Interviewer: The target is a DUF4188 domain-containing protein: MRRVVASLPDGNAELCLVRMGFQVRGLSGWFHARTLRAAIARDADRAVAEGAGLLGSESFTIARGHFGVLQYWRSFDALDAWSHRPPHSEWWRAAVDRMRRKQDLGVYHEVFLVPAANLESIYLDCEPAGLARFGKLGEPVGPSTTARGRLGMMRR

The starting binder is a nanobody: DVQLVESGGGSVQAGGSLRLSCAASGKLLFSNSMGWFRQAPGKEREGVAAGYSLGGRTYYADSVKGRFTVSLDNAENTVYLQMNSLKPEDTALYYCAASDLFGMGGLKASDIFYWGQGTQVTVSS

Co-folded model of the target and the binder:
């Protein structure tokens, strides 16, 4: 069994995690959500290509008609600067406007500001996921074999 | 629909203080980002100060830093601007602004979803 731990890349003091989700109501909502998901994916590709601070992006699906994206930003300031630039600001404005006119799509986001010291992870026989897709990888040894030990090491 | 209603403008002598307030009459959908812009005659509208509730973040134009303080009351969807040590060059029409984006770090008018009608601030020497 292969065990891997992941931490933030060297020099990163924090992580800004954004979870953005969509809940479709009705067929018209389905079409809109597909368009918006494609826009988010293209926008994420641009953010990486331009070095804007997006470390990784992952899609998720909870249920039929409930899905979204997790985005891992090196800082809130990086996310903030990027989110105000066209075309990101334009397609988000359109999404907000639609929500006010039609009740066929729910949208939410959650933002987590996590100091590097408050982060721990472990992966057992996994393909890379989450933090492991962009973080610094290692093996758990000594204190790092437990979650509490891993959090104690990050506080150093 | 969101409507923004400003109050607290007026006339004051240089060195004086004023406190502006702006209440949203509807709900912002998320990202309670509210702030203030101003426009003096013959000049472009410029960002003054803004607040985003996450982490108590605030943004200020260099020309007002240290003199103006913005605060956001998320429970009341209200933003305040405390203006101290006022100068004649602060004379302008002050607009309340709100956005459904994350933060307002750039203080750019193009990021604003909703505008108030404006309240006049006049600072005499």
């Amino acid at each position: 069994m292969r065990r891997v731990v992941a931490s933030l890349p060297d020099g990163n003091a924090e992580l800004c995690l954004v979870r953005m989700g969509f809940q479709v109501r009705g067929l018209s909502g389905w079409f809109h959500a597909r368009t918006l998901r494609a826009a988010i994916a293209r926008d994420a590709d641009r953010a990486v290509a331009e070095g804007a601070g997006l470390l990784g992006s992952e899609s998720f699906t909870i249920a039929r008609g409930h899905f979204g994206v997790l985005q891992y930003w090196r800082s809130f300031d990086a996310l903030d600067a990027w989110s105000h630039r066209p075309p990101h600001s334009e397609w988000w404005r359109a999404a907000v406007d639609r929500m006010r006119r039609k009740q066929d799509l729910g949208v939410y986001h959650e933002v987590f500001l996590v100091p590097a010291a408050n982060l721990e992870s472990i992966y057992l026989d996994c393909e890379p996921a989450g933090l492991a897709r962009f973080g610094k990888l290692g093996e758990p040894v000594g204190p790092s074999t437990t979650a509490r030990g891993r959090l104690g090491m990050m506080r150093r | 629909d969101v409507q923004l209603v400003e109050s607290g403008g007026g006339s004051v002598q240089a060195g004086g203080s004023l406190r502006l307030s702006c209440a949203a009459s509807g709900k912002l959908l998320f990202s309670n980002s509210m702030g203030w812009f101003r426009q003096a005659p013959g000049k472009e509208r410029e960002g003054v100060a803004a607040g985003y509730s996450l982490g108590g973040r605030t943004y200020y134009a260099d020309s007002v830093k240290g003199r103006f303080t913005v605060s956001l009351d998320n429970a009341e969807n209200t933003v305040y601007l405390q203006m101290n040590s006022l100068k004649p060059e602060d004379t302008a029409l002050y607009y309340c602004a709100a956005s459904d984006l994350f933060g307002m770090g750039g203080l750019k008018a193009s990021d604003i979803f909703y505008w108030g009608q404006g309240t006049q601030v006049t600072v005499s020497s």

Where do they meet?

Designer: Mostly along the target's helices, from Phe76 to Arg100, and beside its strand residues His109, Val111 and Leu113. The nanobody's CDR1 loop lies near target Trp92 and Arg100, CDR2 covers target Phe76, and CDR3 spans the site. Numbering is sequential along each chain, with no antibody scheme. All structures and binding effects here come from computation rather than measurement.

Interviewer: Does Lys27Tyr + Asp100Tyr make a stronger or weaker binder than the start?

Designer: A weaker one, by prediction, so the start stays. Target Arg100 originally hydrogen-bonds to the backbone of CDR1's Lys27 and forms a salt bridge with CDR3's Asp100. Tyrosine cannot supply that negative charge, which may matter, but the variant has no reliable pose to inspect.

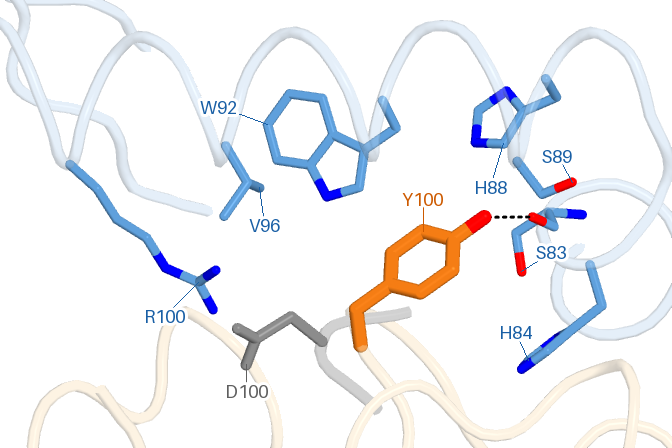
Asp100Tyr is shown with the old side chain gray, the new one orange, and target residues, including Trp92, Val96 and Arg100, blue. Each close-up shows one of several predicted models, with close polar atoms joined by dashes; the text goes by what most predictions agree on, which may be fewer bonds.

Interviewer: Is Leu54Ile + Asp111Asn likely to hurt the interaction?

Designer: No, it is predicted to help, and becomes the best design so far. In CDR2, Ile54 keeps leucine's contacts with target Val111 and Leu113 and adds Phe76. In CDR3, Asp111 rests against target His84, whereas Asn111 hydrogen-bonds to that residue's backbone and to target Ser89, plausibly because an amide can donate hydrogen bonds. Binder Tyr52 also gains a bond to target Asp80.

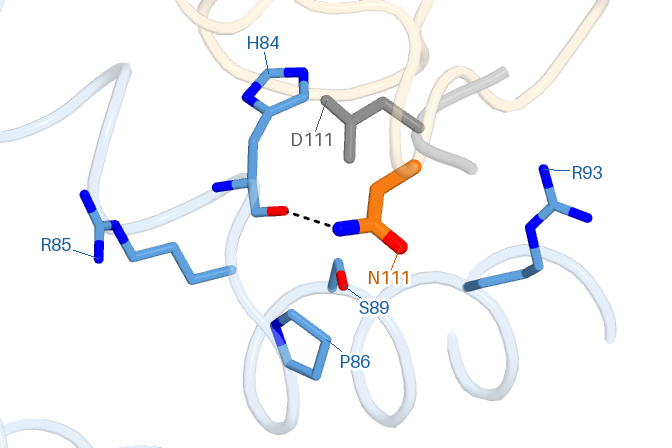
Asp111Asn is shown near target His84, Pro86 and Ser89.

Interviewer: Would adding Gly103Ser + Tyr114Asn loosen the binder's grip?

Designer: Yes, predicted binding is far weaker, so both are dropped. In CDR3, Gly103's backbone bonds to target Asp80 and His84, and Tyr114 bonds to target Arg100. Serine might crowd the loop and asparagine might fall short, though the variant's placement is uncertain.

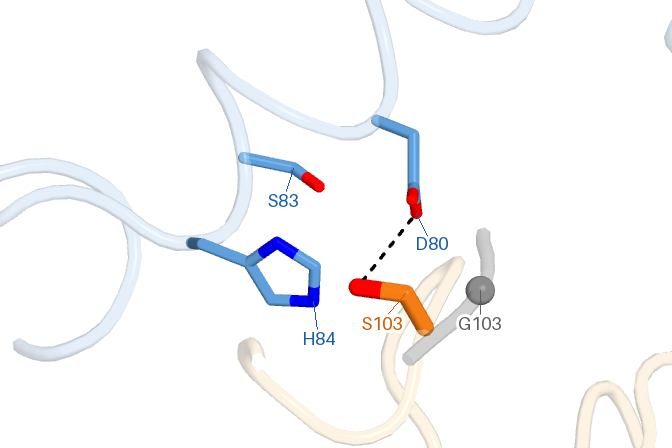
Gly103Ser appears beside target Asp80, Ser83 and His84.

Interviewer: Is Arg57Tyr + Ile112Tyr stronger or weaker than the best design so far?

Designer: Far weaker in the prediction. CDR2's Arg57 lies against target Phe76 and pairs with Asp77, while the backbone of CDR3's Ile112 bonds to target Arg93. Lost charge or added bulk could be responsible, but no dependable structure emerges.

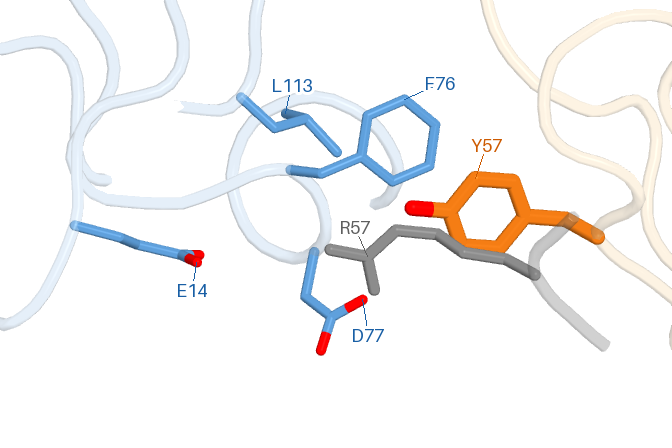
Arg57Tyr is drawn with target Glu14, Phe76 and Asp77.

Interviewer: Is Tyr59Asn + Leu101Asn likely to harm binding?

Designer: No, predicted binding stays about the same, and the pair is not adopted. CDR2's position 59 loses its hydrogen bond to target Asp77. CDR3's Asn101 keeps leucine's contacts with target His84 and Trp92 and adds a bond to the backbone of Ser83. Gains and losses may cancel.

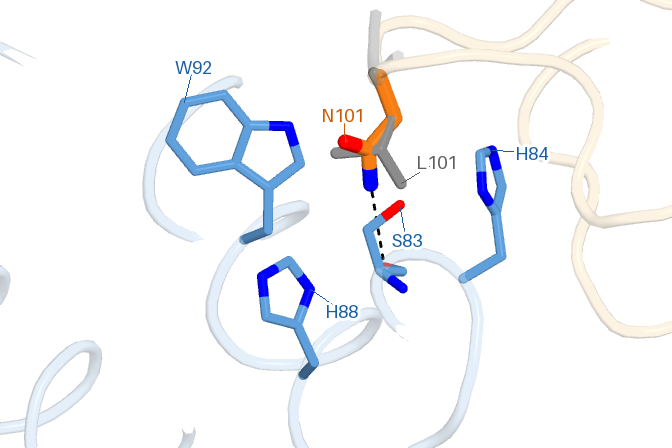
Leu101Asn sits among target Ser83, His84 and Trp92.

Interviewer: Would Gly103Asn + Phe113His weaken the hold on the target?

Designer: Yes, the computed loss is large. Asparagine adds a side chain where binder Gly103 approaches target Asp80 and His84. Histidine puts a more polar ring where CDR3's Phe113 meets target Trp92, Arg93 and Val96. Either could interfere, but the new contacts cannot be established.

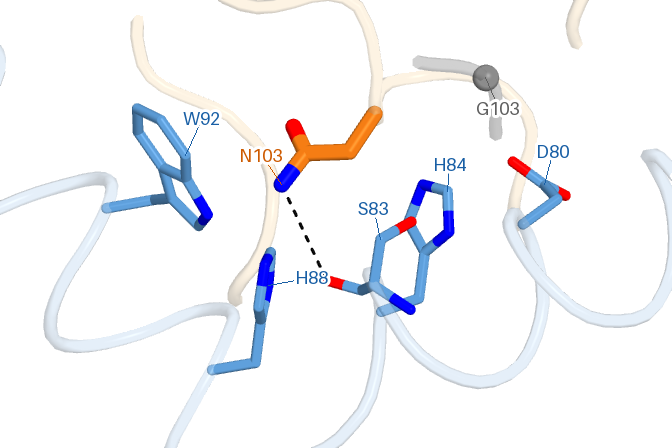
Gly103Asn is shown with target Asp80, Ser83 and His84.

Interviewer: Which describes Gly103Lys + Phe113Trp, stronger or weaker?

Designer: Much weaker, as modelled, again without a trustworthy pose. Both side chains grow and may crowd those same patches. Every Gly103 replacement tried fares badly, suggesting that the loop needs glycine's size or flexibility, although each comes with another mutation.

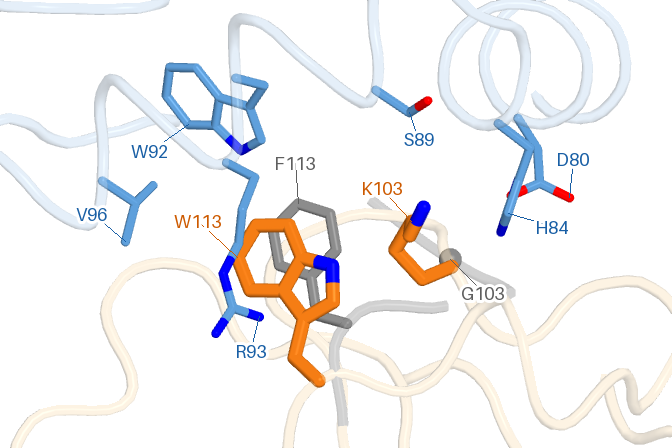
Gly103Lys + Phe113Trp appears with target Asp80, His84, Trp92 and Arg93.

Interviewer: Is Tyr52Ser + Phe102Pro likely to hurt?

Designer: Yes, severely, according to the prediction. Binder Tyr52 contacts target Phe76 and Asp80, while CDR3's Phe102 nestles among target Val18, Phe76, Leu79, His109 and Val111. Removing both rings probably leaves this largely hydrophobic surface poorly covered, though the resulting arrangement is unclear.

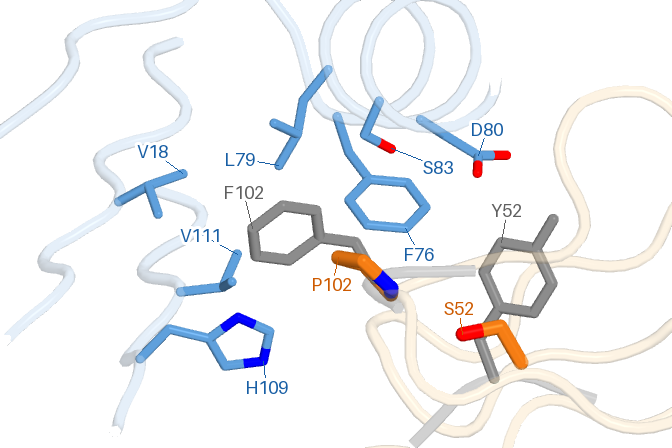
Tyr52Ser + Phe102Pro is drawn near target Phe76, Leu79, Asp80 and His109.

Interviewer: Would Asp100Glu + Lys108Arg hurt the grip?

Designer: No, it improves predicted binding, and both CDR3 mutations carry forward. Like aspartate, Glu100 has a backbone bond to target Trp92, packing against Val96 and a salt bridge to Arg100. Binder Arg108 grazes target Ala81, where lysine has no stable contact, and binder Phe30 gains target Met99. These small differences do not clearly explain the gain.

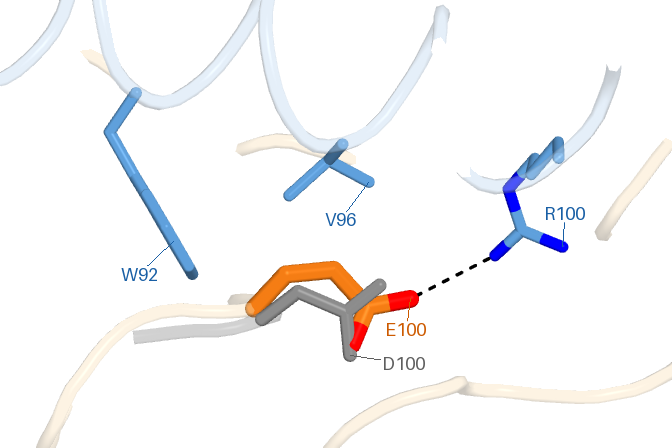
Asp100Glu is shown beside target Trp92, Val96 and Arg100.

Interviewer: Is Ile54Leu + Asn111Asp stronger or weaker than that design?

Designer: Weaker, by prediction, so Ile54 and Asn111 stay. Leu54 touches the same target residues as isoleucine, but Asp111 trades the hydrogen bond to target Ser89 for packing against His84. Binder Tyr52 also loses target Asp80. This agrees with the earlier step in the opposite direction.

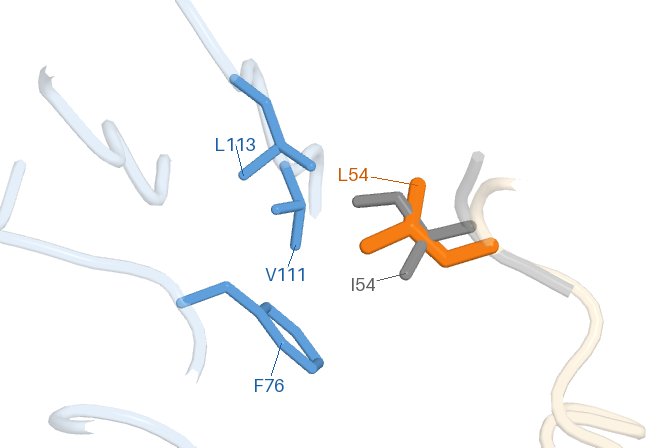
Ile54Leu appears against target Phe76, Val111 and Leu113.

Interviewer: Is Leu101Gly + Met104Phe likely to damage the interaction?

Designer: No, it is expected to help, giving a new best design so far. Gly101 gives up leucine's packing against target Ser83 and His84 and only brushes Trp92. The backbone bond at binder position 104 moves from target Asp80 to His84, which binder Arg108 now also touches. Glycine may let CDR3 settle differently, but other hydrogen bonds disappear, so the cause is uncertain.

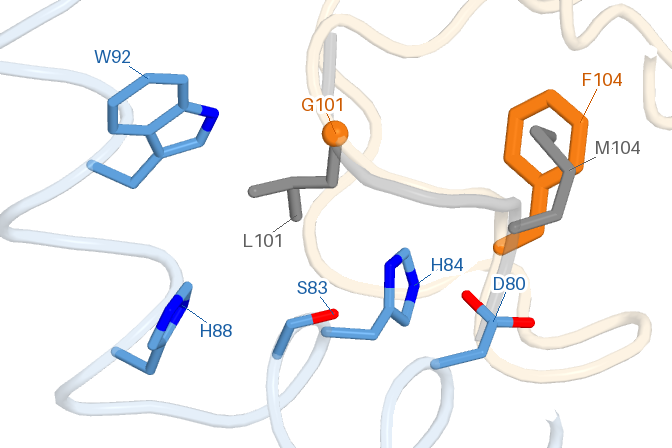
Leu101Gly + Met104Phe is shown with target Asp80, His84 and Trp92.

Interviewer: Would Phe30Leu + Phe104Pro weaken that design's hold?

Designer: Yes, modelled binding falls sharply. CDR1's Phe30 reaches target Trp92, Val96, Met99 and Val107, while leucine retains only Trp92. Binder Pro104, with no backbone amide hydrogen to donate, loses the bond to target His84. Both reduced packing and a stiffer loop could contribute.

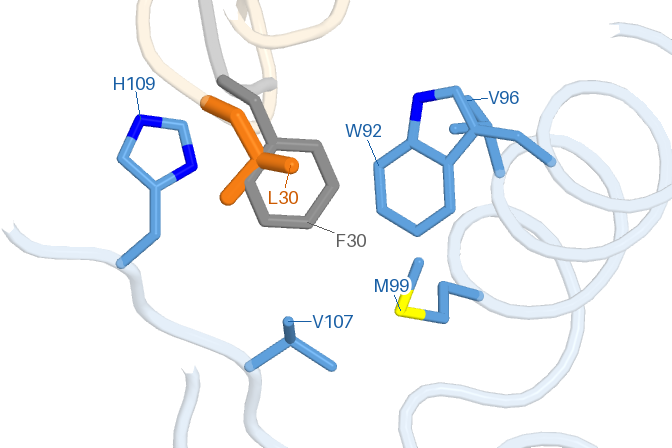
Phe30Leu sits among target Trp92, Val96, Met99 and Val107.

Interviewer: Does Ile54Leu + Glu100Asp come out stronger or weaker?

Designer: Far weaker in the prediction. Here Leu54 keeps target Val111 but loses Phe76 and Leu113, while binder Asp100 makes the same contacts as glutamate. The visible loss is in CDR2, although the shorter acid may matter too.

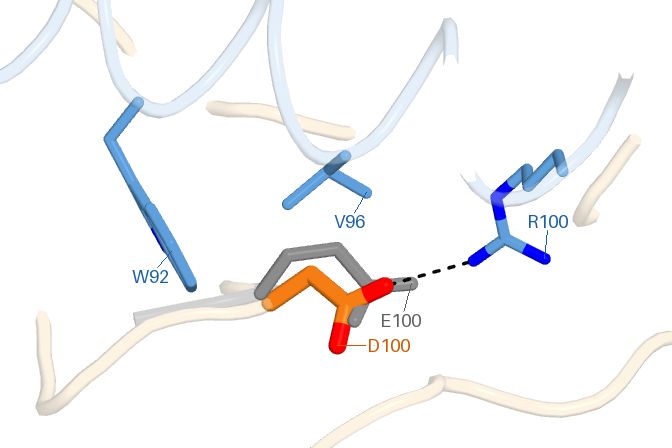
Glu100Asp is drawn with target Trp92, Val96 and Arg100.

Interviewer: Is Phe104Glu + Asn111Thr likely to impair binding?

Designer: Yes, a large loss is predicted, with no credible pose. Binder Phe104 and Asn111 both hydrogen-bond with target His84. Glutamate could be repelled by nearby target Asp80, and threonine lacks asparagine's reach, but both explanations are tentative.

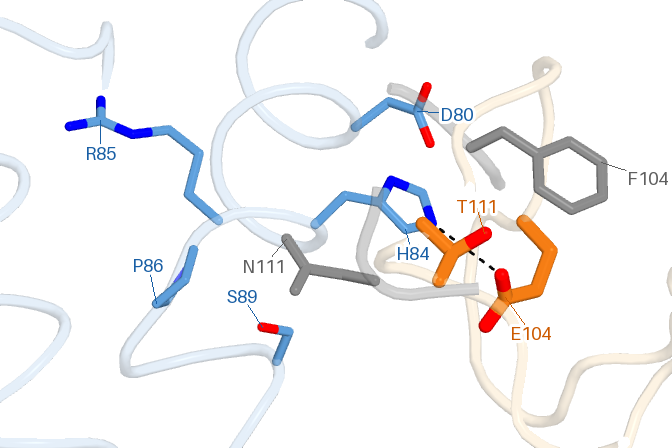
Phe104Glu + Asn111Thr appears near target Asp80, His84 and Ser89.

Interviewer: Would Ser110Gly + Tyr114Leu loosen the grip?

Designer: Yes, greatly, as computed. CDR3's Gly110 preserves serine's backbone bond to target His84, but Leu114 loses tyrosine's bond to target Arg100. Bonds from binder Lys27, Asn111 and Ile112 also vanish, suggesting a disturbance beyond the mutated positions.

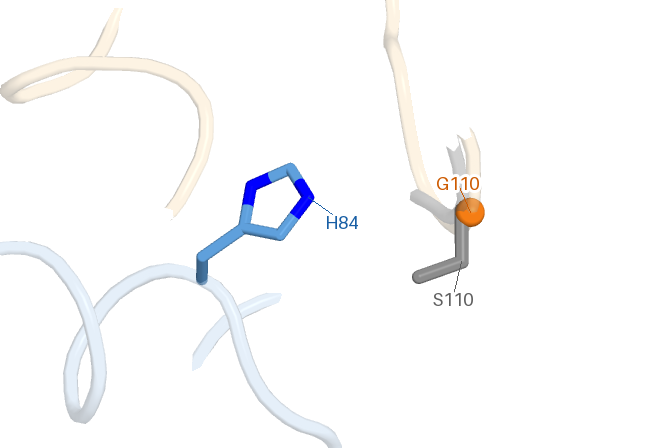
Ser110Gly is shown beside target His84.

Interviewer: Is Phe102Pro + Asn111Ser a stronger binder or a weaker one?

Designer: A weaker one, as modelled. Pro102 keeps target His109 and Val111 but loses Phe76, Leu79 and Ser83. Ser111 touches target His84 without asparagine's hydrogen bond. Neighbouring backbone bonds go too, so CDR3 probably sits less snugly.

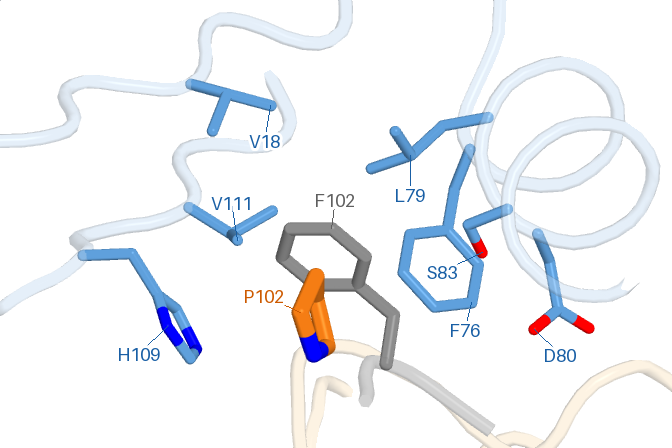
Phe102Pro is drawn among target Phe76, Leu79, His109 and Val111.

Interviewer: Is Glu100Asp + Arg108Lys likely to hurt the interaction?

Designer: Yes, predicted binding is much worse. Asp100 retains the salt bridge, but Lys108 loses arginine's contact with target His84, and the backbones of binder Phe104 and Ser110 release that histidine too. The result supports Glu100 and Arg108 as a pair without separating their effects.

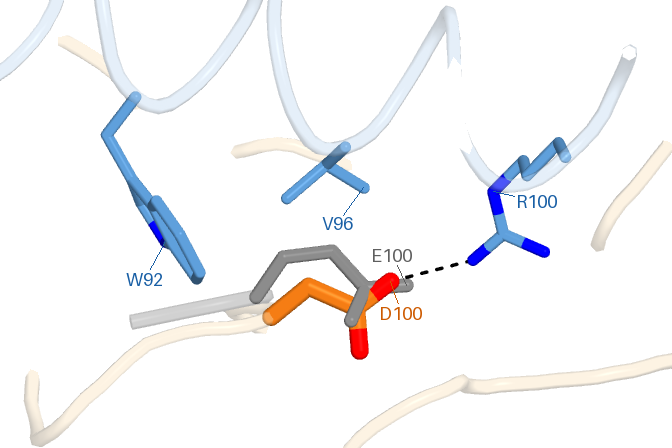
Glu100Asp appears alongside target Trp92, Val96 and Arg100.

Interviewer: Would Phe102Leu + Phe113Ala weaken binding?

Designer: Yes, by a wide predicted margin. Leu102 keeps target Phe76, Leu79 and His109 but misses Ser83 and Val111. Ala113 loses target Trp92 and Val96 and scarcely reaches Arg93. The smaller side chains presumably bury less hydrophobic surface.

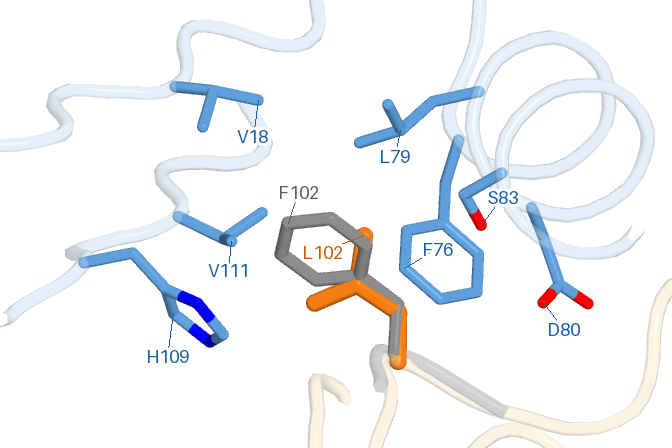
Phe102Leu is shown with target Phe76, Leu79, Ser83, His109 and Val111.

Interviewer: Which design is best overall?

Designer: The one carrying Leu54Ile + Asp100Glu + Leu101Gly + Met104Phe + Lys108Arg + Asp111Asn. It is predicted to bind far better than the start, with moderate confidence in its interface. Its sequence is: DVQLVESGGGSVQAGGSLRLSCAASGKLLFSNSMGWFRQAPGKEREGVAAGYSIGGRTYYADSVKGRFTVSLDNAENTVYLQMNSLKPEDTALYYCAASEGFGFGGLRASNIFYWGQGTQVTVSS

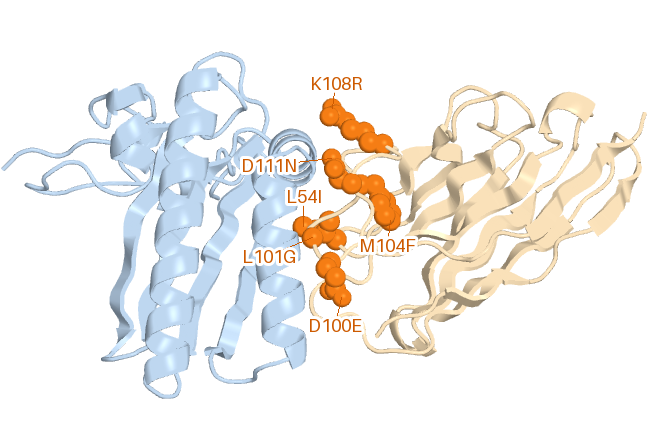
The whole final complex shows the target in pale blue and the binder in pale orange, with side chains that differ from the start as orange spheres.

Interviewer: What does this target want from a binder?

Designer: The predictions favor aromatic cover on its hydrophobic patches. Binder Phe102, Tyr52 and the branched Ile54 gather around target Phe76, while binder Phe30 and Phe113 cover target Trp92 and Val96. Around these patches, they favor matched polar partners: binder Glu100 and Tyr114 for target Arg100, binder Arg57 for target Asp77, and binder Asn111 and Arg108 for target His84.

They also favor a CDR3 whose backbone can approach target Asp80 and His84, with glycine at binder positions 101 and 103 and phenylalanine at 104. They disfavor shrinking the aromatic contacts, removing the salt-bridging charges, replacing Gly103, or putting proline at 102 or 104. Because every step changes two residues, each preference for a single position remains an inference.